User: The target is a winged helix-turn-helix domain-containing protein from Moraxella, possibly just one domain of it, and the binder is a nanobody.

Target sequence: MNNKQSNQITHADAVMAELAKGRHISYREMIIELGINHPKDIILKLRKAGQPIERYRVNHANGKHHYNFYLA

Starting design: QVQLVESGGGLVQAGDSLRLSCAASGRTRLIGYIAWFRQAPGKEREFVAAINWRDGKTYYADSVRGRFTISKDNAKNTVNLRMNSLKSEDTAIYYCAAVFYVSLNALRNEELYYYWGQGTQVTVSS

Folding the sequences together gives this model.
């Protein structure tokens, strides 16, 4: 169990780990699964750090949409 | 994807020097850090050293500071670990690992490194 090491990781570390595994992740998943209150700021930080993060739109039947992010 | 291959391990005597190499291939331009970890028999794997792939800044575990030097050979996409003044306590399998992004506070956290080499054995006899 690596609880002490996990307590030192940042939200950017956590999101990047998911993207590096090949996961396509949404803002809602970042909020719910990773506990991130402001996931847009995390994506902006990682892009500024040079990570080629892209997105695609997913449309819902109710006229709403969301984006999934992935490491291009 | 990044592939890592370690080399340079072997049997040496206490006080000797040894140089390990980690050759990187694949999407190497996305690498943020390359780190060395080691695992002695019956012990947990531990951080040894890391180098920032882009700016070359280096980081060391206290147990190796002053004895080990990590460096990057840009022409060969290779990271080297020069180990001086080797002790029996340095006997371990040495692994190189890569991560695209990690905060400095988490640099030593092996769980964040997604790409790993196969390991190379270093044995230091007295």
């Amino acid at each position: 169990m690596n609880n002490k090491q996990s307590n030192q990781i940042t939200h950017a570390d956590a999101v990047m780990a998911e993207l590096a595994k090949g996961r396509h992740i949404s803002y809602r998943e970042m909020i719910i699964e990773l506990g991130i209150n402001h996931p847009k700021d995390i994506i902006l930080k990682l892009r500024k750090a040079g990570q080629p993060i892209e997105r695609y739109r997913v449309n819902h039947a109710n006229g709403k949409h969301h984006y999934n992010f992935y490491l291009a | 994807q990044v592939q890592l291959v370690e080399s340079g391990g072997g049997l040496v005597q206490a006080g000797d020097s040894l140089r390990l190499s980690c050759a990187a291939s694949g999407r190497t331009r996305l690498i943020g850090y390359i780190a060395w970890f080691r695992q002695a028999p019956g012990k947990e794997r531990e951080f040894v050293a890391a180098i920032n792939w882009r700016d070359g800044k280096t980081y060391y575990a206290d147990s190796v500071r002053g004895r080990f030097t990590i460096s990057k050979d840009n022409a060969k996409n290779t990271v080297n670990l020069r180990m001086n003044s080797l002790k029996s306590e340095d006997t371990a399998i040495y692994y190189c690992a890569a991560v695209f992004y990690v905060s400095l506070n988490a640099l030593r956290n092996e769980e964040l490194y997604y790409y790993w080499g196969q390991g190379t054995q270093v044995t230091v006899s007295s």

How does the nanobody sit on the target?

Expert: Mostly through CDR3. Its Tyr101 lies against the target's helical residues Ala12, Asp13, Met16, Leu46 and Ala49, with Phe100 alongside. The binder's Ser103 hydrogen-bonds to Asp13, while Ala106 and Leu112 cover the target's Ile9. From CDR1, Arg27 and Leu30 reach the target's Ala72 and Pro52, respectively. Numbering is sequential along each chain, not by an antibody scheme. All structures and binding effects here are computed predictions, not measurements.

User: What does p.Arg27Ser do in the first round?

Expert: Arg27 hydrogen-bonds to the backbone of the target's Ala72. With serine, predicted affinity falls, so the starting sequence remains the working design. Ser27 makes no lasting contact, probably because it is too short to span the gap.

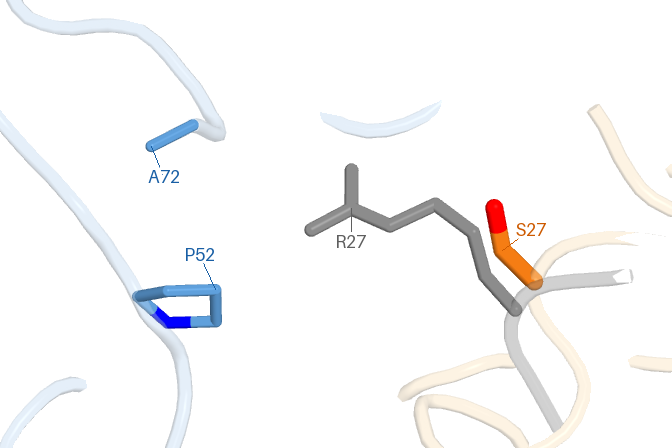
The p.Arg27Ser site, with the old side chain in gray, the new one in orange, and target residues Pro52 and Ala72 in blue. Dashes in these pictures mark polar contacts in a single prediction; the text follows the consensus of the predictions, so the two can differ.

User: What about p.Arg29Ser + p.Asn109His?

Expert: Arg29 in CDR1 has no stable contact, and Asn109 in CDR3 only grazes the target's Gln5 and Ile9. Predicted binding is improved, and both mutations enter the working design. His109 rests against the target's Asn7 and Ile9 and hydrogen-bonds to the Asn7 backbone. Ser29 stays off the target, and Phe100 loses a backbone hydrogen bond to the target's Gln51. The histidine ring plausibly fits this loop better, but neither mutation is tested alone.

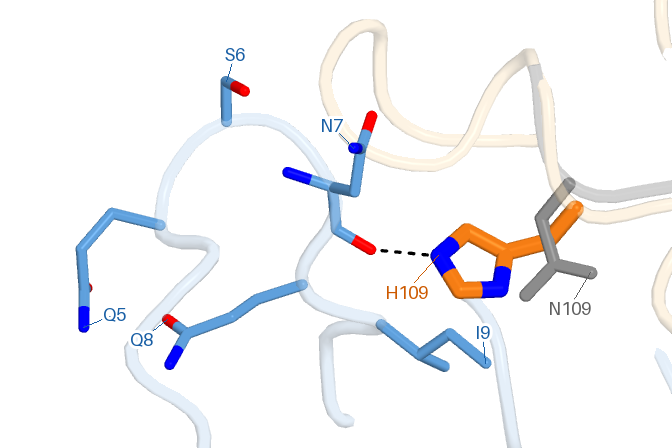
The p.Asn109His site beside the target's Gln5 through Ile9.

User: How does p.Tyr101Phe + p.Leu112Ile fare?

Expert: In the working design, Tyr101 touches the target's Ala12, Met16, Leu46, Ala49 and Gln51, and Leu112 touches Ile9 and Asp13. The modelled interaction gets weaker, and the pair is dropped. Phe101 keeps the nonpolar partners but loses Gln51, and Ile112 loses Ile9, although Phe100 gains the target's Ala20. The missing hydroxyl, the altered branching at 112, or both could be responsible.

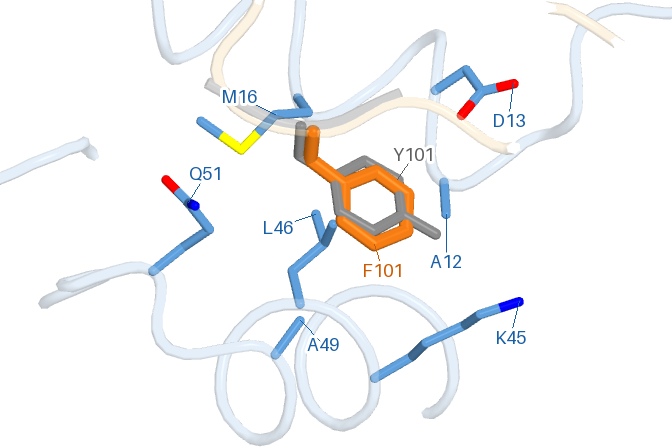
The p.Tyr101Phe site among target residues including Ala12, Met16, Leu46 and Gln51.

User: And p.Tyr101Asp?

Expert: The tyrosine occupies the largely nonpolar patch around the target's Met16 and Leu46. The mutant is far less likely to bind, by the model, and is set aside. No reliable placement emerges for it. Replacing a broad ring with a short acid near the target's Asp13 probably sacrifices packing and adds repulsion.

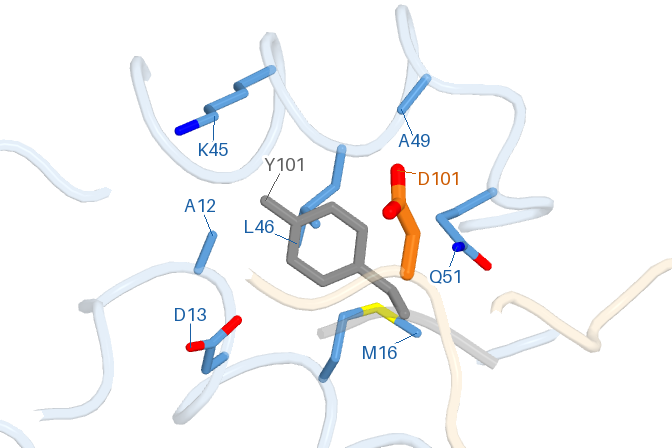
The p.Tyr101Asp site with the target's Asp13, Met16, Leu46 and their neighbors.

User: What happens with p.Arg27Ser on the current working design?

Expert: Arg27 still bonds to the backbone of the target's Ala72. This time predicted affinity falls sharply, so arginine stays. Serine again finds no steady partner, which suggests that reach matters. The contacts don't explain why the penalty is larger in this background.

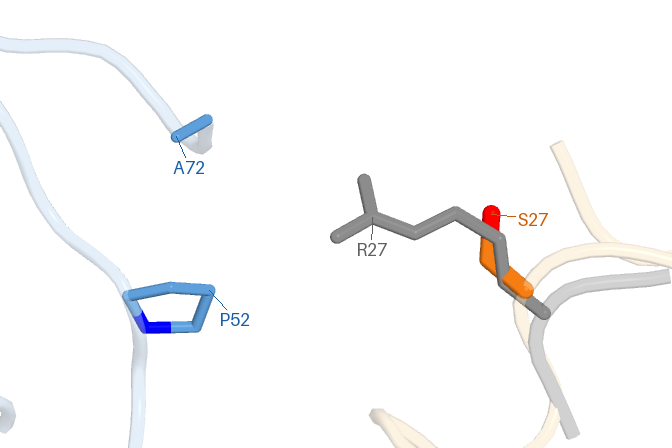
The p.Arg27Ser site near the target's Pro52 and Ala72.

User: What does p.Leu30Arg do in the same loop?

Expert: Leu30 leans on the target's Pro52. Predicted binding is essentially unchanged, and the working design keeps leucine. Arg30 gives up Pro52 for a hydrogen bond to the Ala72 backbone, while the binder's Asn105 picks up the target's Gln8. The gains and the loss appear to cancel.

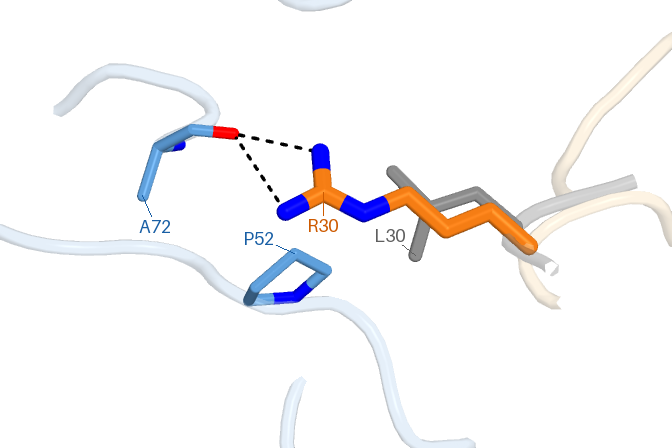
The p.Leu30Arg site with target residues Pro52 and Ala72.

User: And p.Arg27Thr?

Expert: This replaces the arginine that reaches the target's Ala72 backbone. Predicted binding is reduced, and the mutation is not kept. Like serine, threonine has no persistent contact, so a short hydroxyl side chain seems a poor substitute for a long, flexible hydrogen-bond donor.

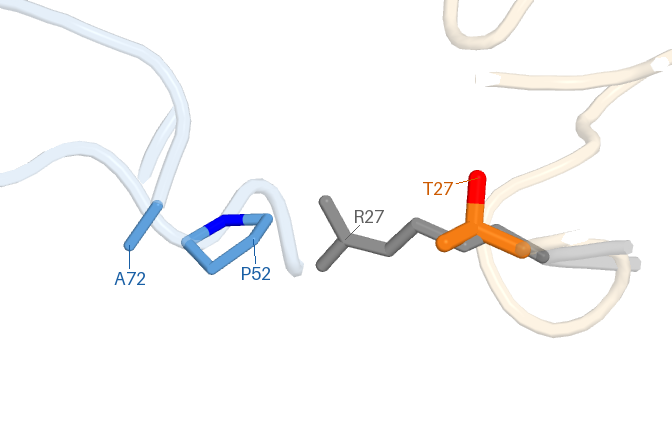
The p.Arg27Thr site with target residues Pro52 and Ala72.

User: What comes of p.Val102Asn + p.Arg108His?

Expert: Both are in CDR3, where Val102 brushes the target's Asp13 and Arg108 brushes Asn7. The modelled interaction gets much weaker, and neither is retained. The nanobody has no dependable pose. Such light contacts don't explain so large a loss; one or both residues may support the loop's shape.

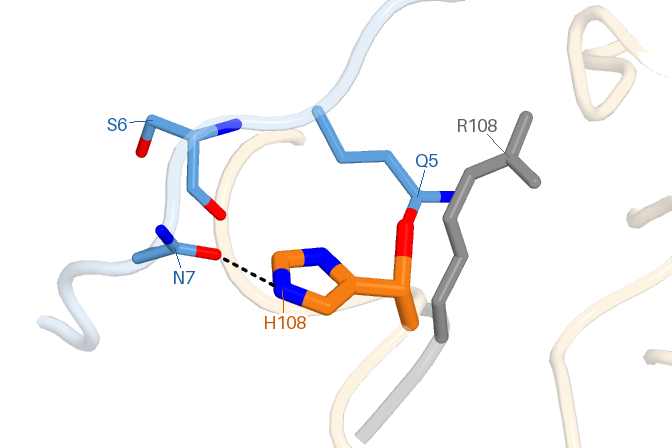
The p.Arg108His site beside the target's Gln5, Ser6 and Asn7.

User: How about p.Tyr101Phe + p.Leu112Val?

Expert: Tyr101 spans the target's nonpolar patch and Gln51, while Leu112 bridges Ile9 and Asp13. Predicted affinity falls, leaving the working design as it is. Phe101 again loses Gln51, Val112 holds only Ile9, and the binder's His109 slips off Ile9, though Phe100 regains its backbone bond to Gln51. Valine may be too short to bridge, but its effect can't be separated from that of the lost hydroxyl.

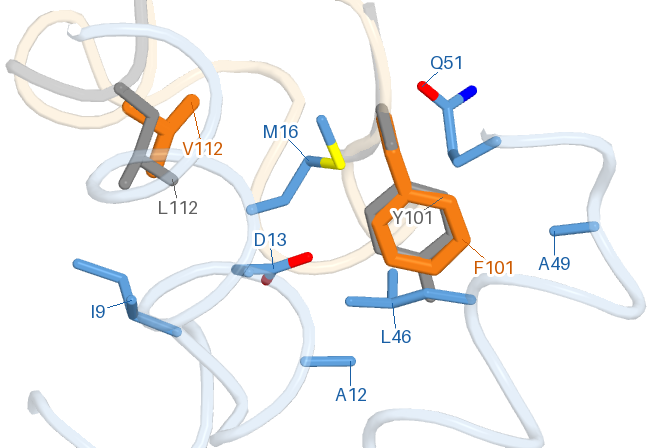
The p.Tyr101Phe + p.Leu112Val sites with target residues including Ile9, Asp13, Met16 and Gln51.

User: What does the round with p.Tyr101Val show?

Expert: Tyrosine reaches the target's Ala12, Met16, Leu46, Ala49 and Gln51. With valine, predicted binding is greatly reduced, so tyrosine stays. Val101 touches only Asp13, and its neighbors rearrange. Phe100 trades the target's Leu71 for Ala49 and Gln51, Val102 gains Ala12, Ala106 loses Ile9, and Leu112 loses Asp13. Being nonpolar is apparently not enough without the size to fill the patch.

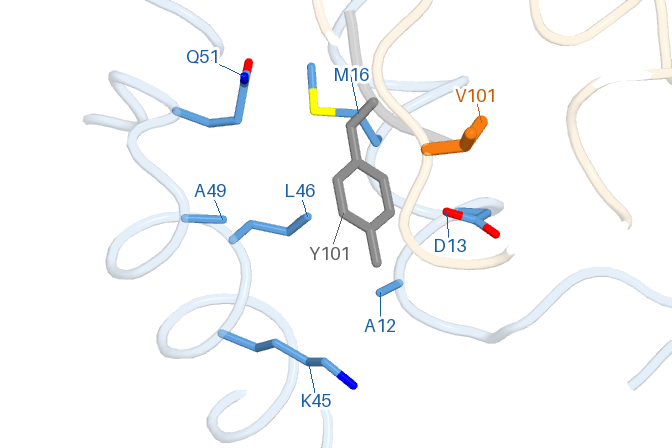
The p.Tyr101Val site among target residues including Ala12, Asp13, Met16 and Ala49.

User: And p.Ser103Gln?

Expert: Ser103 hydrogen-bonds to the target's Asp13 through both its backbone and its side chain. By the model, the mutant is much less likely to bind, and it is discarded. It has no trustworthy placement. Glutamine can donate hydrogen bonds, but is probably too long to keep serine's close grip on the carboxylate.

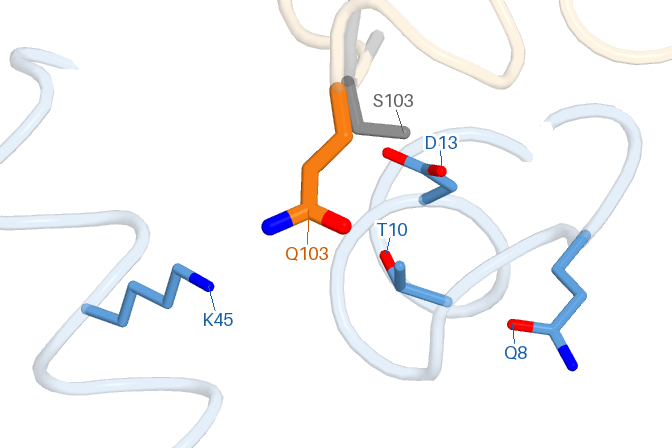
The p.Ser103Gln site with the target's Gln8, Thr10, Asp13 and Lys45.

User: What about p.Tyr101His?

Expert: The original ring lies against the target's Met16, Leu46 and nearby alanines. Predicted affinity falls steeply, and the working design is unaltered. The model settles on no convincing pose. Histidine is aromatic, but smaller and more polar, which likely suits this surface poorly.

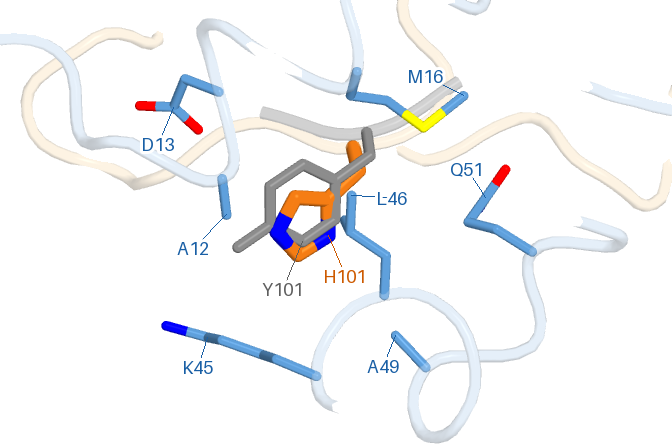
The p.Tyr101His site among target residues including Ala12, Met16, Leu46 and Ala49.

User: How does p.Ser103Tyr do?

Expert: It replaces the serine that hydrogen-bonds to the target's Asp13. The modelled interaction gets far weaker, so serine remains. As with glutamine, the bound arrangement is uncertain. Tyrosine carries its hydroxyl much farther from the backbone, and both results suggest there is little room here.

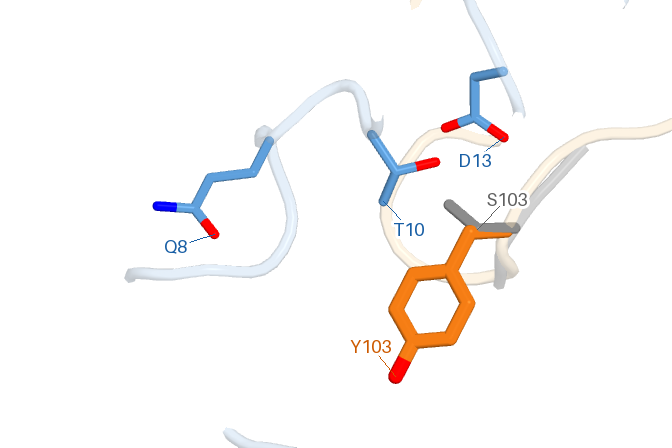
The p.Ser103Tyr site with the target's Gln8, Thr10 and Asp13.

User: What happens with p.Tyr114Ala?

Expert: In the working design, Tyr114 of CDR3 rests on the target's helical Ala17 and Ala20. Predicted affinity rises, and the mutation is carried forward. Ala114 touches only Ala20, so added contact doesn't explain the gain. A small side chain may let the loop sit more comfortably against the helix.

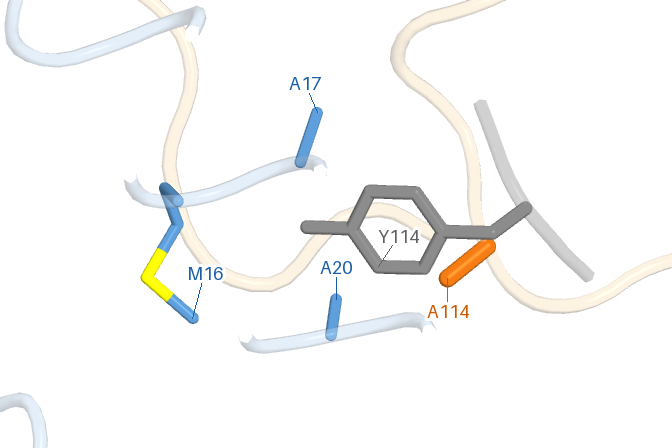
The p.Tyr114Ala site beside the target's Met16, Ala17 and Ala20.

User: And p.Phe100Leu?

Expert: Phe100 contacts the target's Met16 and Leu71. The modelled interaction gets stronger, and leucine joins the working design. Leu100 keeps Met16, exchanges Leu71 for Ala20, and makes the backbone hydrogen bond to Gln51. The binder's Tyr115 also settles against Ala20. Leucine likely preserves the nonpolar contact while allowing a closer fit than the rigid ring.

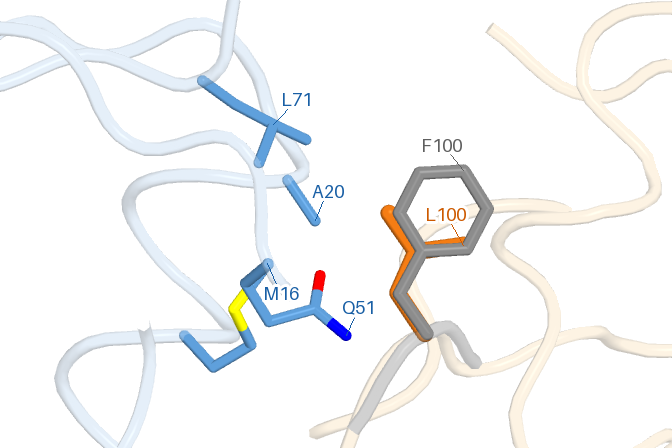
The p.Phe100Leu site with the target's Met16, Ala20, Gln51 and Leu71.

User: What does p.His109Asn + p.Ala114His do?

Expert: At this stage His109 touches the target's Ile9, and Ala114 touches Ala20. Predicted binding is sharply reduced, and the pair is rejected. Asn109 has no stable contact. His114 still meets Ala20, but the binder's Tyr115 loses both its packing there and a hydrogen bond to the Ala20 backbone. A lost ring at 109 and renewed bulk at 114 may each contribute.

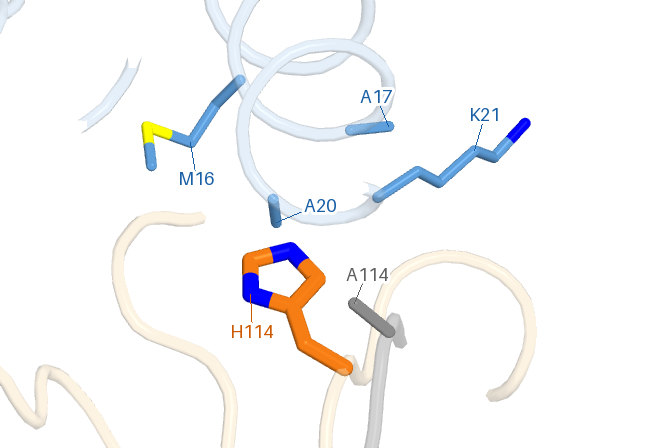
The p.Ala114His site beside the target's Met16, Ala17, Ala20 and Lys21.

User: And p.Leu100Ala + p.Tyr101Lys?

Expert: Leu100 engages the target's Met16, Ala20 and Gln51, while Tyr101 covers Ala12, Asp13, Met16, Leu46 and Ala49. This design is far less likely to bind, by the model, and is not adopted. Ala100 retains only Met16, and Lys101 merely skims Met16 and Gln51. The nanobody shifts: Leu30 leaves Pro52, Ala106 moves from Ile9 to Asp13, Leu112 moves from Asp13 to Ala17, and Val102 gains Asp13. Shrinking one nonpolar side chain and charging its neighbor probably undoes the core of the interface.

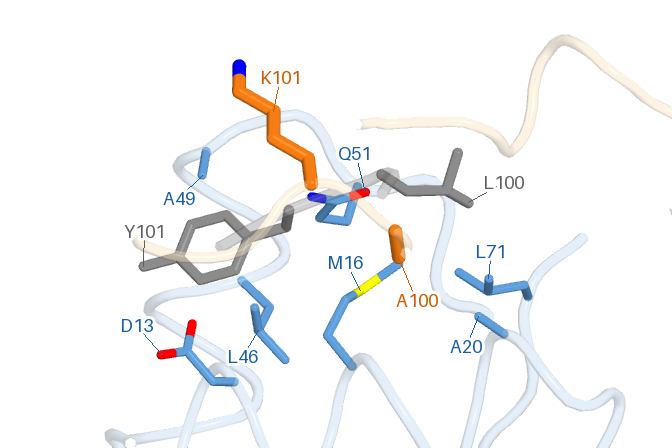
The p.Leu100Ala + p.Tyr101Lys sites with target residues including Met16, Ala20, Leu46 and Gln51.

User: Which design comes out best overall?

Expert: The one carrying p.Arg29Ser + p.Phe100Leu + p.Asn109His + p.Tyr114Ala. Its predicted binding is greatly improved over the start, and its interface is modelled with confidence.

Final design: QVQLVESGGGLVQAGDSLRLSCAASGRTSLIGYIAWFRQAPGKEREFVAAINWRDGKTYYADSVRGRFTISKDNAKNTVNLRMNSLKSEDTAIYYCAAVLYVSLNALRHEELYAYWGQGTQVTVSS

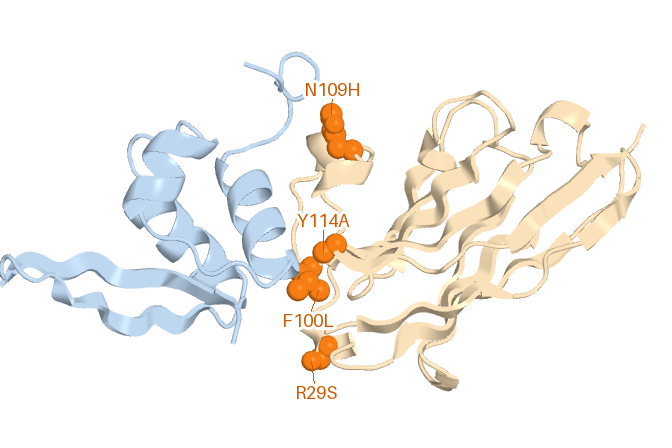
The whole final complex, with the target in pale blue, the binder in pale orange, and side chains that differ from the start as orange spheres.

User: So what does this target want from a binder?

Expert: The predictions favor a CDR3 anchored by Tyr101 in the target's patch of Ala12, Met16, Leu46 and Ala49, with a small Ser103 hydrogen-bonding to Asp13. Beside these, they prefer leucine to phenylalanine at 100 and alanine to tyrosine at 114, with the binder's Tyr115 against the target's Ala20. His109 and Leu112 cover the target's Ile9, though their support comes only from paired mutations. In CDR1, a long Arg27 reaching the target's Ala72 backbone is favored, while position 30 accepts leucine or arginine.

The predictions argue against small, charged or more polar replacements at 101, bulk at 103 and probably 114, and short side chains at 27. They also disfavor changing Val102 and Arg108 together to asparagine and histidine, even though those positions hardly meet the target.